The target is a bacterial NusB/RsmB/TIM44 domain-containing protein, and the sequence used here may be a single domain of it. The binding site is a mostly helical surface that mixes nonpolar and polar side chains, and the binder is a nanobody of 115 residues. All structures and binding outcomes here are computed, not measured, so read each as a prediction.

Target sequence: MKDFRAISFESIFNSDINFEHTEVVKNKLEDNQLLRCNQLLENTKLNNERIINSIETYSNNWSYARIGKVEKCTLILGISELIMNLTPKKVVISEWVKLTDKHSSQSGAKFVNGILNAVSNEIE

Starting nanobody: QLQLVESGGGLVQAGGSMRLSCAASRNLEYQIWGWHRQAPGKQRELVAKILMPTQEYADSVKGRFTISRDNTKNTVYLQMNSLKVEDTAVYYCAAELPILKKSYWGQGTQVTVSS

In silico complex, binder last:
């Protein structure tokens, strides 16, 4: 059974990170997981500009275009979830870093971990 | 509220050295810290910035200025060596927080380099 993070990741990955055309995949999520997925995706759309700006800033103005697609997706959603501030920050970071490692690489996971920690430090 | 407080400015002869300090009211370990300066009649310009572990410097100060950080004291330093009269300016410490869409600035400290 997939959780809301995995479904959110698949949604934006499959839309090529295009929030105007991101569809929530209707699958066998329980109602609370579907609600959390929709909340995350909606918050992501609402805060897209500040999320992208933070990625570019914390990657030391490294070109956003050079970041891998998996890392882009997990960074975008991870930052969105941190902004929502509904789940302990360490849990949020751990889950998105784990998802990055699963779908990309250990070096990608380290990259995502660094940026998510920087963002989390702002929010408190 | 985040506060940045500069110290260490003053009068120094050309060729001399000076160290500026910028203390933050809370931990900014992961944030971008910078030193900027503004000479009379000129626009404020970036002098040095640090985003762990990377440092960046304006061309005019490379090799002479060093930015560093002591996270245990929430403090960023600017070591200025081989000072020139053209380094005379008010020096400002800044921190950038892109999620909050805020930049925080200190009040500035005067550095005057006499010939």
């Amino acid at each position: 059974m997939k959780d809301f993070r995995a479904i959110s990741f698949e949604s934006i990955f499959n839309s090529d990170i295009n929030f105007e055309h991101t569809e929530v995949v209707k699958n066998k999520l329980e109602d609370n997981q579907l609600l959390r997925c929709n909340q995350l995706l909606e918050n992501t759309k609402l805060n897209n500009e500040r999320i992208i700006n933070s990625i570019e800033t914390y990657s030391n103005n490294w070109s956003y275009a050079r970041i891998g697609k998996v890392e882009k997706c997990t960074l975008i959603l991870g930052i969105s979830e941190l902004i929502m501030n509904l789940t302990p920050k360490k849990v949020v970071i751990s889950e998105w870093v784990k998802l990055t490692d699963k779908h990309s690489s250990q070096s990608g996971a380290k990259f995502v971990n660094g940026i998510l920690n920087a963002v989390s430090n702002e929010i408190e | 509220q985040l506060q940045l407080v500069e110290s260490g400015g003053g009068l120094v002869q050309a060729g001399g050295s000076m160290r500026l300090s910028c203390a933050a009211s809370r931990n900014l370990e992961y944030q971008i810290w910078g030193w900027h300066r503004q000479a009379p009649g000129k626009q404020r310009e970036l002098v040095a910035k640090i985003l762990m572990p990377t440092q960046e410097y304006a061309d005019s100060v490379k090799g002479r200025f060093t930015i560093s950080r002591d996270n245990t004291k929430n403090t960023v330093y600017l070591q200025m060596n081989s000072l020139k009269v053209e380094d005379t300016a008010v020096y400002y410490c800044a921190a950038e927080l892109p999620i909050l869409k805020k930049s925080y600035w200190g009040q500035g400290t005067q550095v005057t380099v006499s010939s």

Numbering is sequential along each chain and follows no antibody scheme. At the start, the binder's CDR3 loop lies against target R50, S54, T57, Y58, I83, V119 and E122. CDR1 reaches target T57, Y58, N117, A118 and N121, while CDR2 meets Y58 and N60. Each step makes substitutions in the working design, the best binder so far.

The first step combines L51M, E96Y, L97N and P98H. Binder L51 rests against target Y58 and N60, E96 grazes Y58, L97 contacts E122, and P98 nestles among S54, T57, Y58 and E122. The bottom line is much poorer predicted binding, so the starting design stays. The variant has no reliable pose. Losing the compact proline or a nonpolar leucine could be responsible, but the effects cannot be separated.

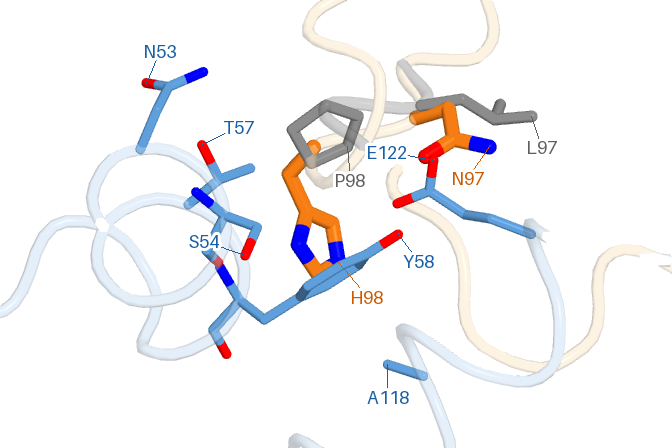
P98H and L97N are laid onto the earlier pose near target S54, T57, Y58 and E122, with old side chains gray, new ones orange and target residues blue. Dashes in these pictures mark polar contacts in a single prediction; the text follows the consensus of the predictions, so the two can differ.

Next comes L97V alone, changing the leucine that lies against target E122. The variant is predicted to bind much less strongly than the working design and is dropped. It cannot be placed confidently on the target. Valine is shorter and branches next to the backbone, so it may lack reach or distort CDR3.

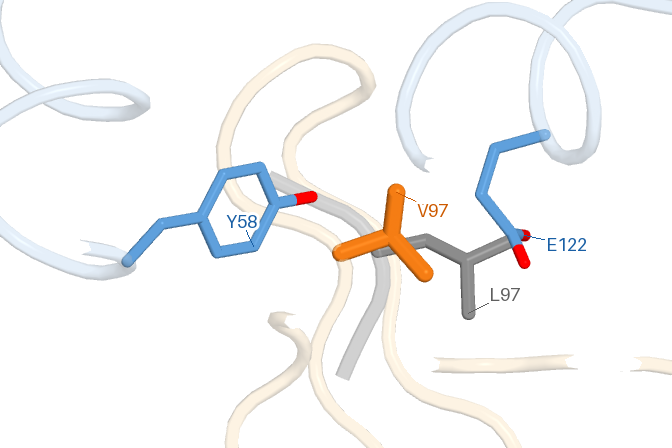
L97V is shown with target Y58 and E122.

N27V, Y30N, I32V and E96D follow together. Binder Y30 covers target N117 and A118, and I32 meets T57, while N27 and E96 only brush N121 and Y58, respectively. This set hurts predicted binding and is discarded. No dependable pose emerges, though the smaller side chains at 30 and 32 plausibly bury less surface.

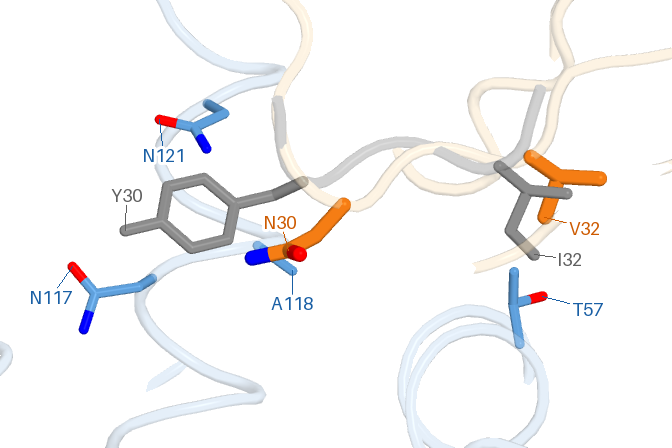
Y30N and I32V are shown with target T57, N117, A118 and N121.

The next step makes R26G, L28R, I99Q and L100V. Binder R26 hydrogen-bonds to the backbone of target N121, which L28 grazes. Binder I99 sits against target S54, I83, V119 and E122, and both I99 and L100 bond to E122 through their backbones. With these substitutions in place, the binder is expected to bind far worse, and none is kept. Its placement is uncertain. One possible cause is the polar glutamine at a position that faced nonpolar side chains.

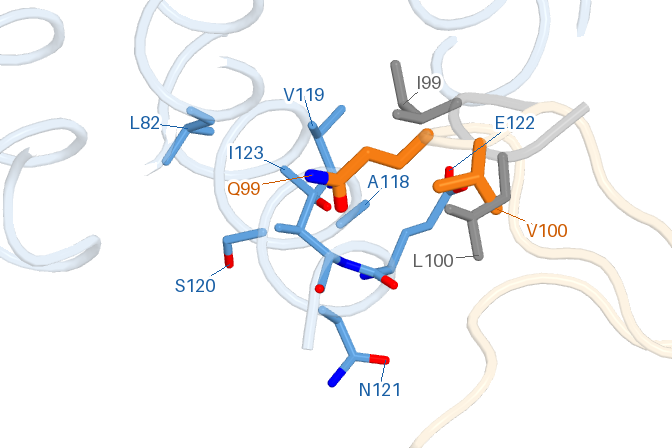
I99Q and L100V are laid onto the earlier pose near target V119, N121, E122 and I123.

L97F and I99L change the binder leucine beside target E122 and the isoleucine facing target S54, I83 and V119. Introducing them increases predicted affinity, and both enter the working design. F97 keeps the E122 contact, while L99 lies against target R50, S54 and I83 and retains the backbone bond to E122. Elsewhere, binder Y30 and M52 gain target G114, and I32 gains Y58 as L51 loses it. The pair may seat the loops better, although neither substitution can be credited alone.

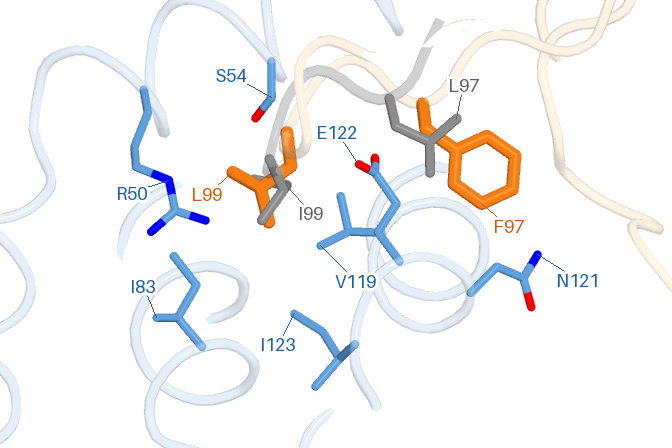
I99L and L97F are shown with target R50, S54, I83, V119 and E122.

I32L alters a CDR1 side chain that now touches target T57 and Y58. On balance, predicted binding is about unchanged, so I32 stays. Leucine touches the same residues, and binder F97 picks up target N121. Either isomer apparently fits.

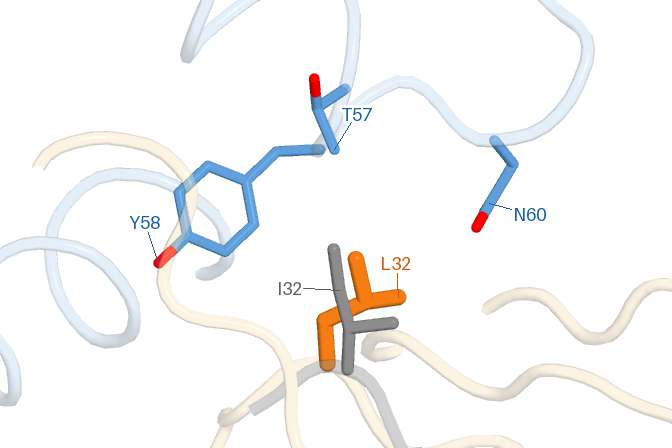
I32L is shown with target T57, Y58 and N60.

Q31V and F97R replace a glutamine now hydrogen-bonded to target Y58 and N121, and the ring resting on target E122. In the prediction, this variant binds far less strongly than the working design, and it is set aside. There is no trustworthy pose to inspect. Valine cannot make side-chain hydrogen bonds, but the arginine may also contribute.

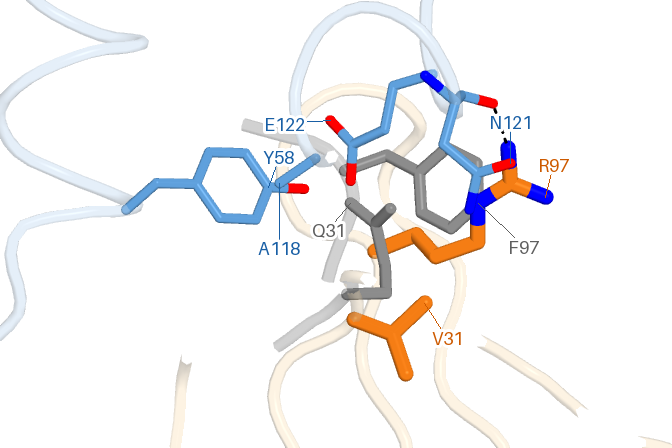
F97R and Q31V are shown with target Y58, A118, N121 and E122.

Q31I changes only that glutamine, the partner of target Y58 and N121. It greatly hurts predicted binding, so Q31 is retained. Again the pose is unresolved. The likely lesson is that this working design depends on the amide's hydrogen bonds, which a hydrocarbon cannot supply.

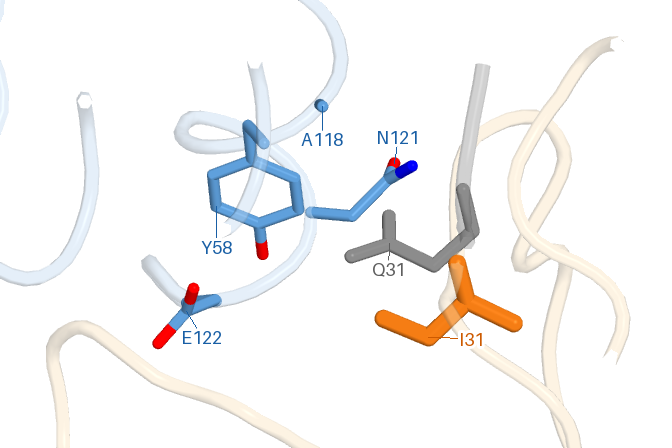
Q31I is shown with target Y58, A118, N121 and E122.

L51F enlarges a CDR2 residue that currently just skims target T57, Y58 and N60. With it in place, the binder is expected to bind about as well as before, and L51 stays. The ring reaches target Y58, I115 and A118, but binder M52 loses I115, so gain and loss may cancel.

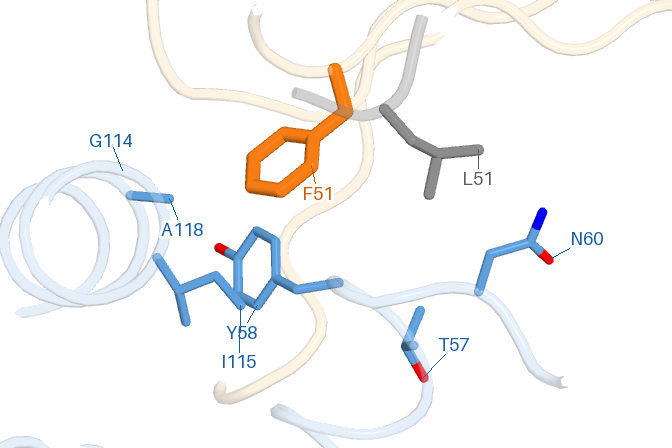
L51F is shown with target Y58, N60, I115 and A118.

F97R now appears alone, replacing the ring against target E122. Introducing it decreases predicted affinity, and F97 remains. Arginine still touches E122, but no salt bridge appears despite the opposite charges. Binder L51 regains target Y58, while Q31 loses its bonds to Y58 and N121, and M52 loses G114. This suggests that nonpolar bulk at 97 helps hold neighboring contacts in place.

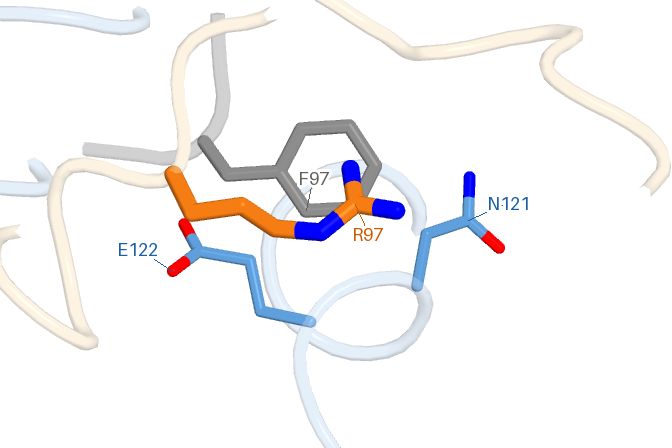
F97R is shown with target N121 and E122.

K101Y replaces a CDR3 lysine that has no persistent target contact in the working design. The upshot is improved predicted binding, and Y101 is carried forward. The tyrosine lies against target R50 and N53, and the backbone of binder P98 gains a hydrogen bond to N53. These contacts may help, as may removing a positive charge near the target's arginine.

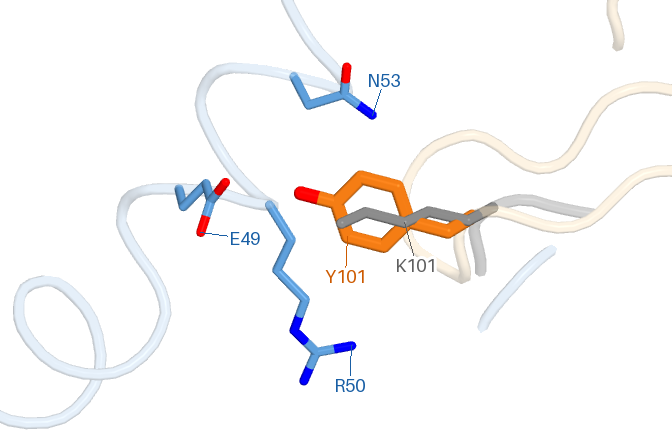
K101Y is shown with target E49, R50 and N53.

I32H and E96F both concern target T57 and Y58, which binder I32 contacts and E96 only grazes. The variant is computed to bind less strongly than the working design and is rejected. F96 now rests on T57, but H32 scarcely reaches it and loses Y58, and binder L28 loses target N121. Weaker nonpolar contact at 32 may outweigh what the new ring adds.

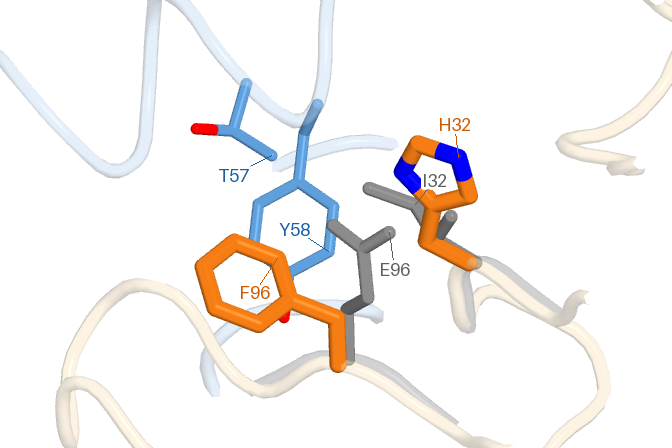
I32H and E96F are shown with target T57 and Y58.

Next are R26T, N27Q, E56T and L100A. Binder R26 bonds to the backbone of target N121, which N27 brushes. Binder E56 hydrogen-bonds to target N60, and L100 both leans on and bonds to E122. The combination hurts predicted binding and is not adopted. T26 and T56 lose their bonds, A100 keeps only the backbone bond, and binder L99 no longer presses against E122. Several small losses plausibly add up.

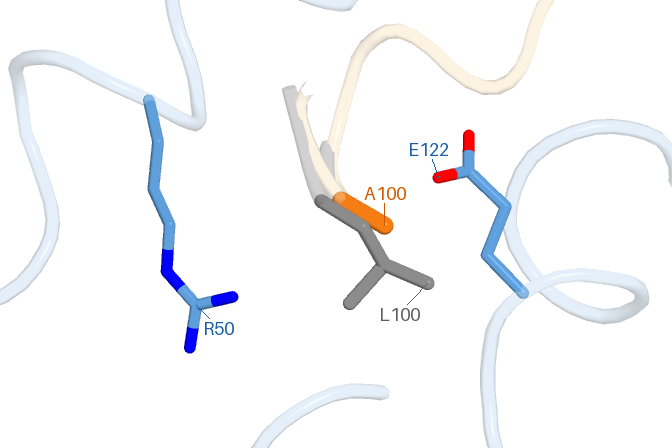
L100A is shown with target R50 and E122.

L51F returns, now with Y101 present and binder L51 resting against target Y58 and N60. With the ring in place, the binder is expected to bind worse, so leucine stays. F51 contacts only Y58, and binder L28 loses target N121. Here the ring misses target I115 and A118, so it may add bulk without useful burial.

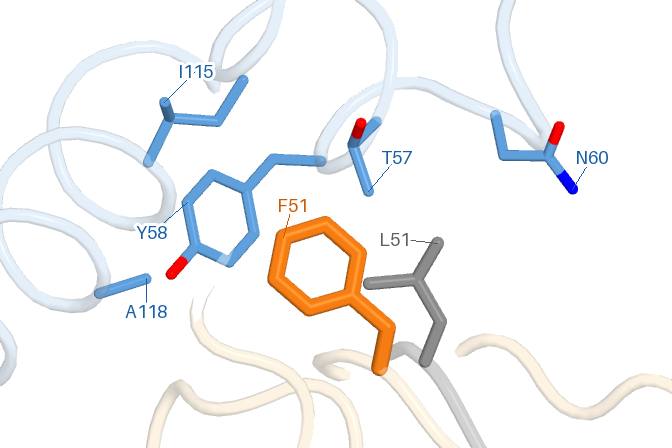
L51F is shown with target T57, Y58, N60, I115 and A118.

E29D and L99D come together. Binder E29 has no lasting target contact, while L99 sits against target R50, S54, I83 and E122. Introducing the pair sharply decreases predicted affinity, and neither is kept. The pose is too uncertain to read, but burying a charge beside target I83 and the acidic E122 would probably be costly.

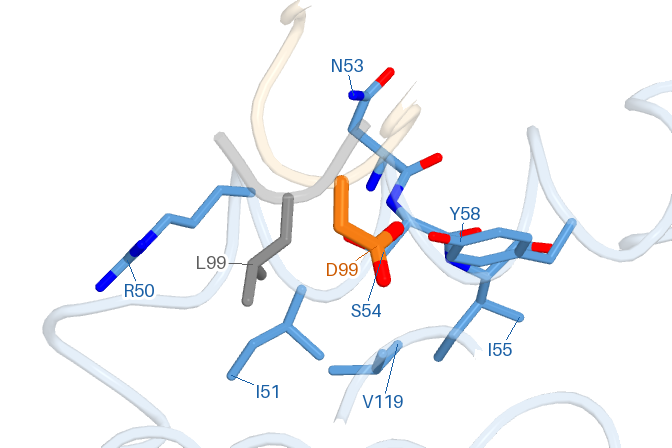
L99D is laid onto the earlier pose near target R50, I51, S54 and V119.

The following step combines I32L, L51F, M52G and E56N. Binder I32 touches target T57 and Y58, L51 touches Y58 and N60, M52 has no stable contact, and E56 bonds to N60. The net result is improved predicted binding, and all four join the working design. F51 reaches Y58, I115 and A118, L32 keeps Y58, and N56 merely grazes N60. The backbone of binder Y30 gains a hydrogen bond to target N121, while R26 loses its bond to N121 and Q31 its bonds to Y58 and A118. Glycine at 52 may give the neighboring ring room to settle, but no variant isolates that effect.

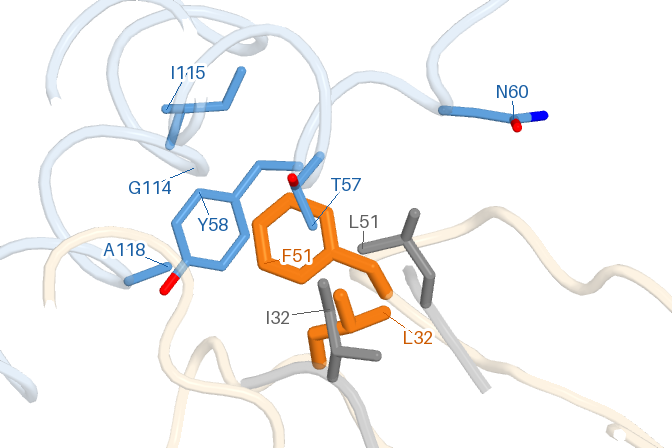
L51F and I32L are shown with target T57, Y58, I115 and A118.

L28I, Q31I, W33M and K102E follow. Binder L28 and Q31 now only brush target N121, and W33 and K102 have no consistent target contact. The variant is predicted to bind about as strongly as the working design, which stays unchanged. I31 still skims N121, and the others make no stable contact. Q31I was damaging earlier and is probably tolerated now because the glutamine's hydrogen bonds are already gone.

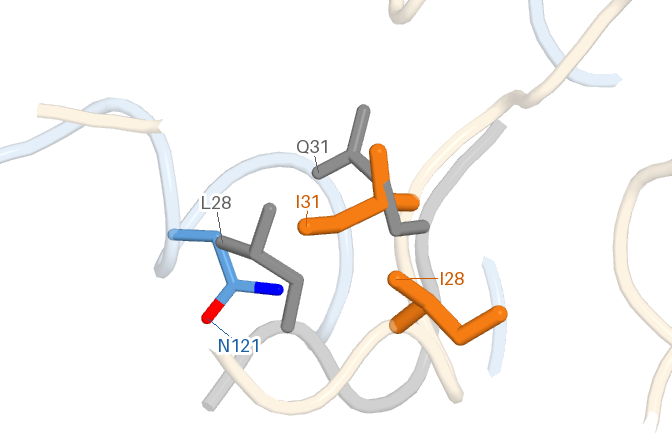
Q31I and L28I are shown with target N121.

F97L and Y101P replace the binder rings lying against target E122 and against target R50 and N53, respectively. They hardly change predicted binding and are not carried forward. L97 keeps E122, P101 loses the tyrosine's contacts, and binder Y30 and P98 lose their backbone bonds to the target. A new backbone bond from binder L99 to target R50 may compensate, though the contacts do not fully explain the result.

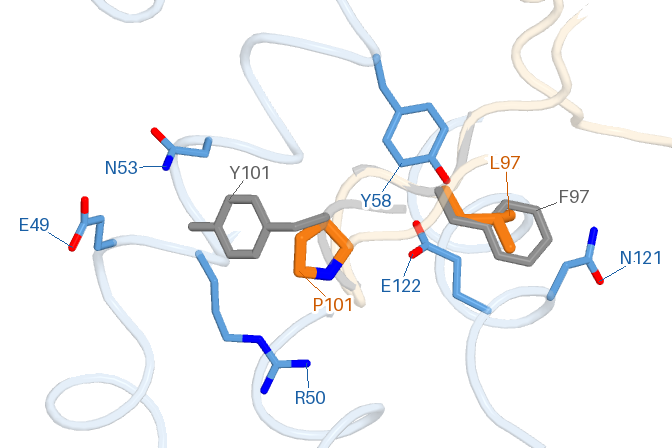
F97L and Y101P are shown with target R50, N53 and E122.

R26K and F97L change an arginine that grazes target E124 and the ring on target E122. With both in place, the binder is expected to bind about the same, so the working design stands. K26 has no persistent contact, and L97 still meets E122. Binder T54, N56 and L99 gain target N61, N60 and I123, respectively, while Y30 loses its bond to N121. Leucine seems an adequate substitute at 97 here.

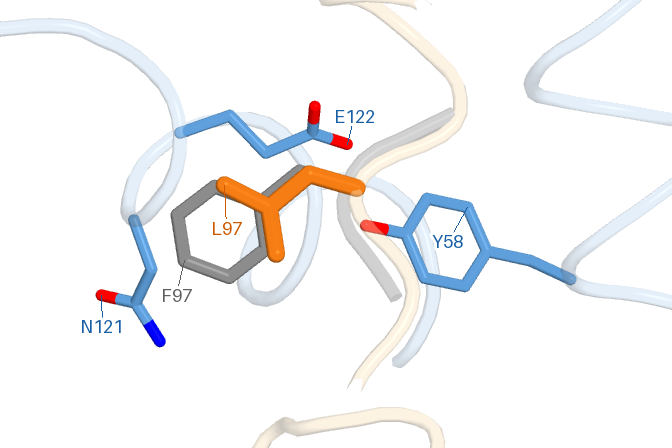
F97L is shown with target Y58, N121 and E122.

The best design overall carries I32L, L51F, M52G, E56N, L97F, I99L and K101Y. It is predicted to bind far better than the starting nanobody, and its interface is modeled with confidence.

Final nanobody: QLQLVESGGGLVQAGGSMRLSCAASRNLEYQLWGWHRQAPGKQRELVAKIFGPTQNYADSVKGRFTISRDNTKNTVYLQMNSLKVEDTAVYYCAAEFPLLYKSYWGQGTQVTVSS

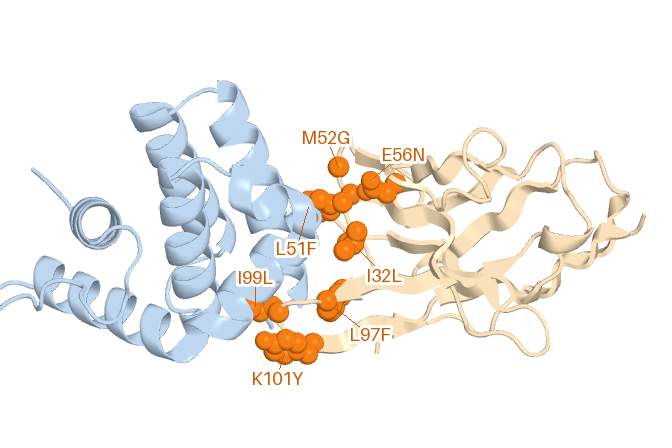
The whole final complex is shown with the target pale blue, the binder pale orange and the side chains that differ from the start as orange spheres.

The predictions favor an interface built around binder positions 97 to 101. Position 97 suits phenylalanine or leucine against target E122. A compact P98 fits against target S54, T57 and Y58, a nonpolar L99 reaches I83, and the backbones of 99 and 100 hydrogen-bond to E122. Tyrosine is favored over lysine at 101, beside target R50 and N53, although its ring appears dispensable. Around this core, the models favor binder Y30 over target G114, N117 and A118, and leucine or isoleucine at 32 against target Y58. Phenylalanine at 51 can reach target I115 and A118, but it accompanies a predicted gain only alongside the substitutions at 32, 52 and 56.

The predictions disfavor valine or arginine at 97, and a nonpolar replacement for Q31 while its hydrogen bonds are in use. Less directly, because the evidence comes from combined substitutions, they also argue against polar or charged side chains at 99, replacing P98, and shrinking Y30 or L100.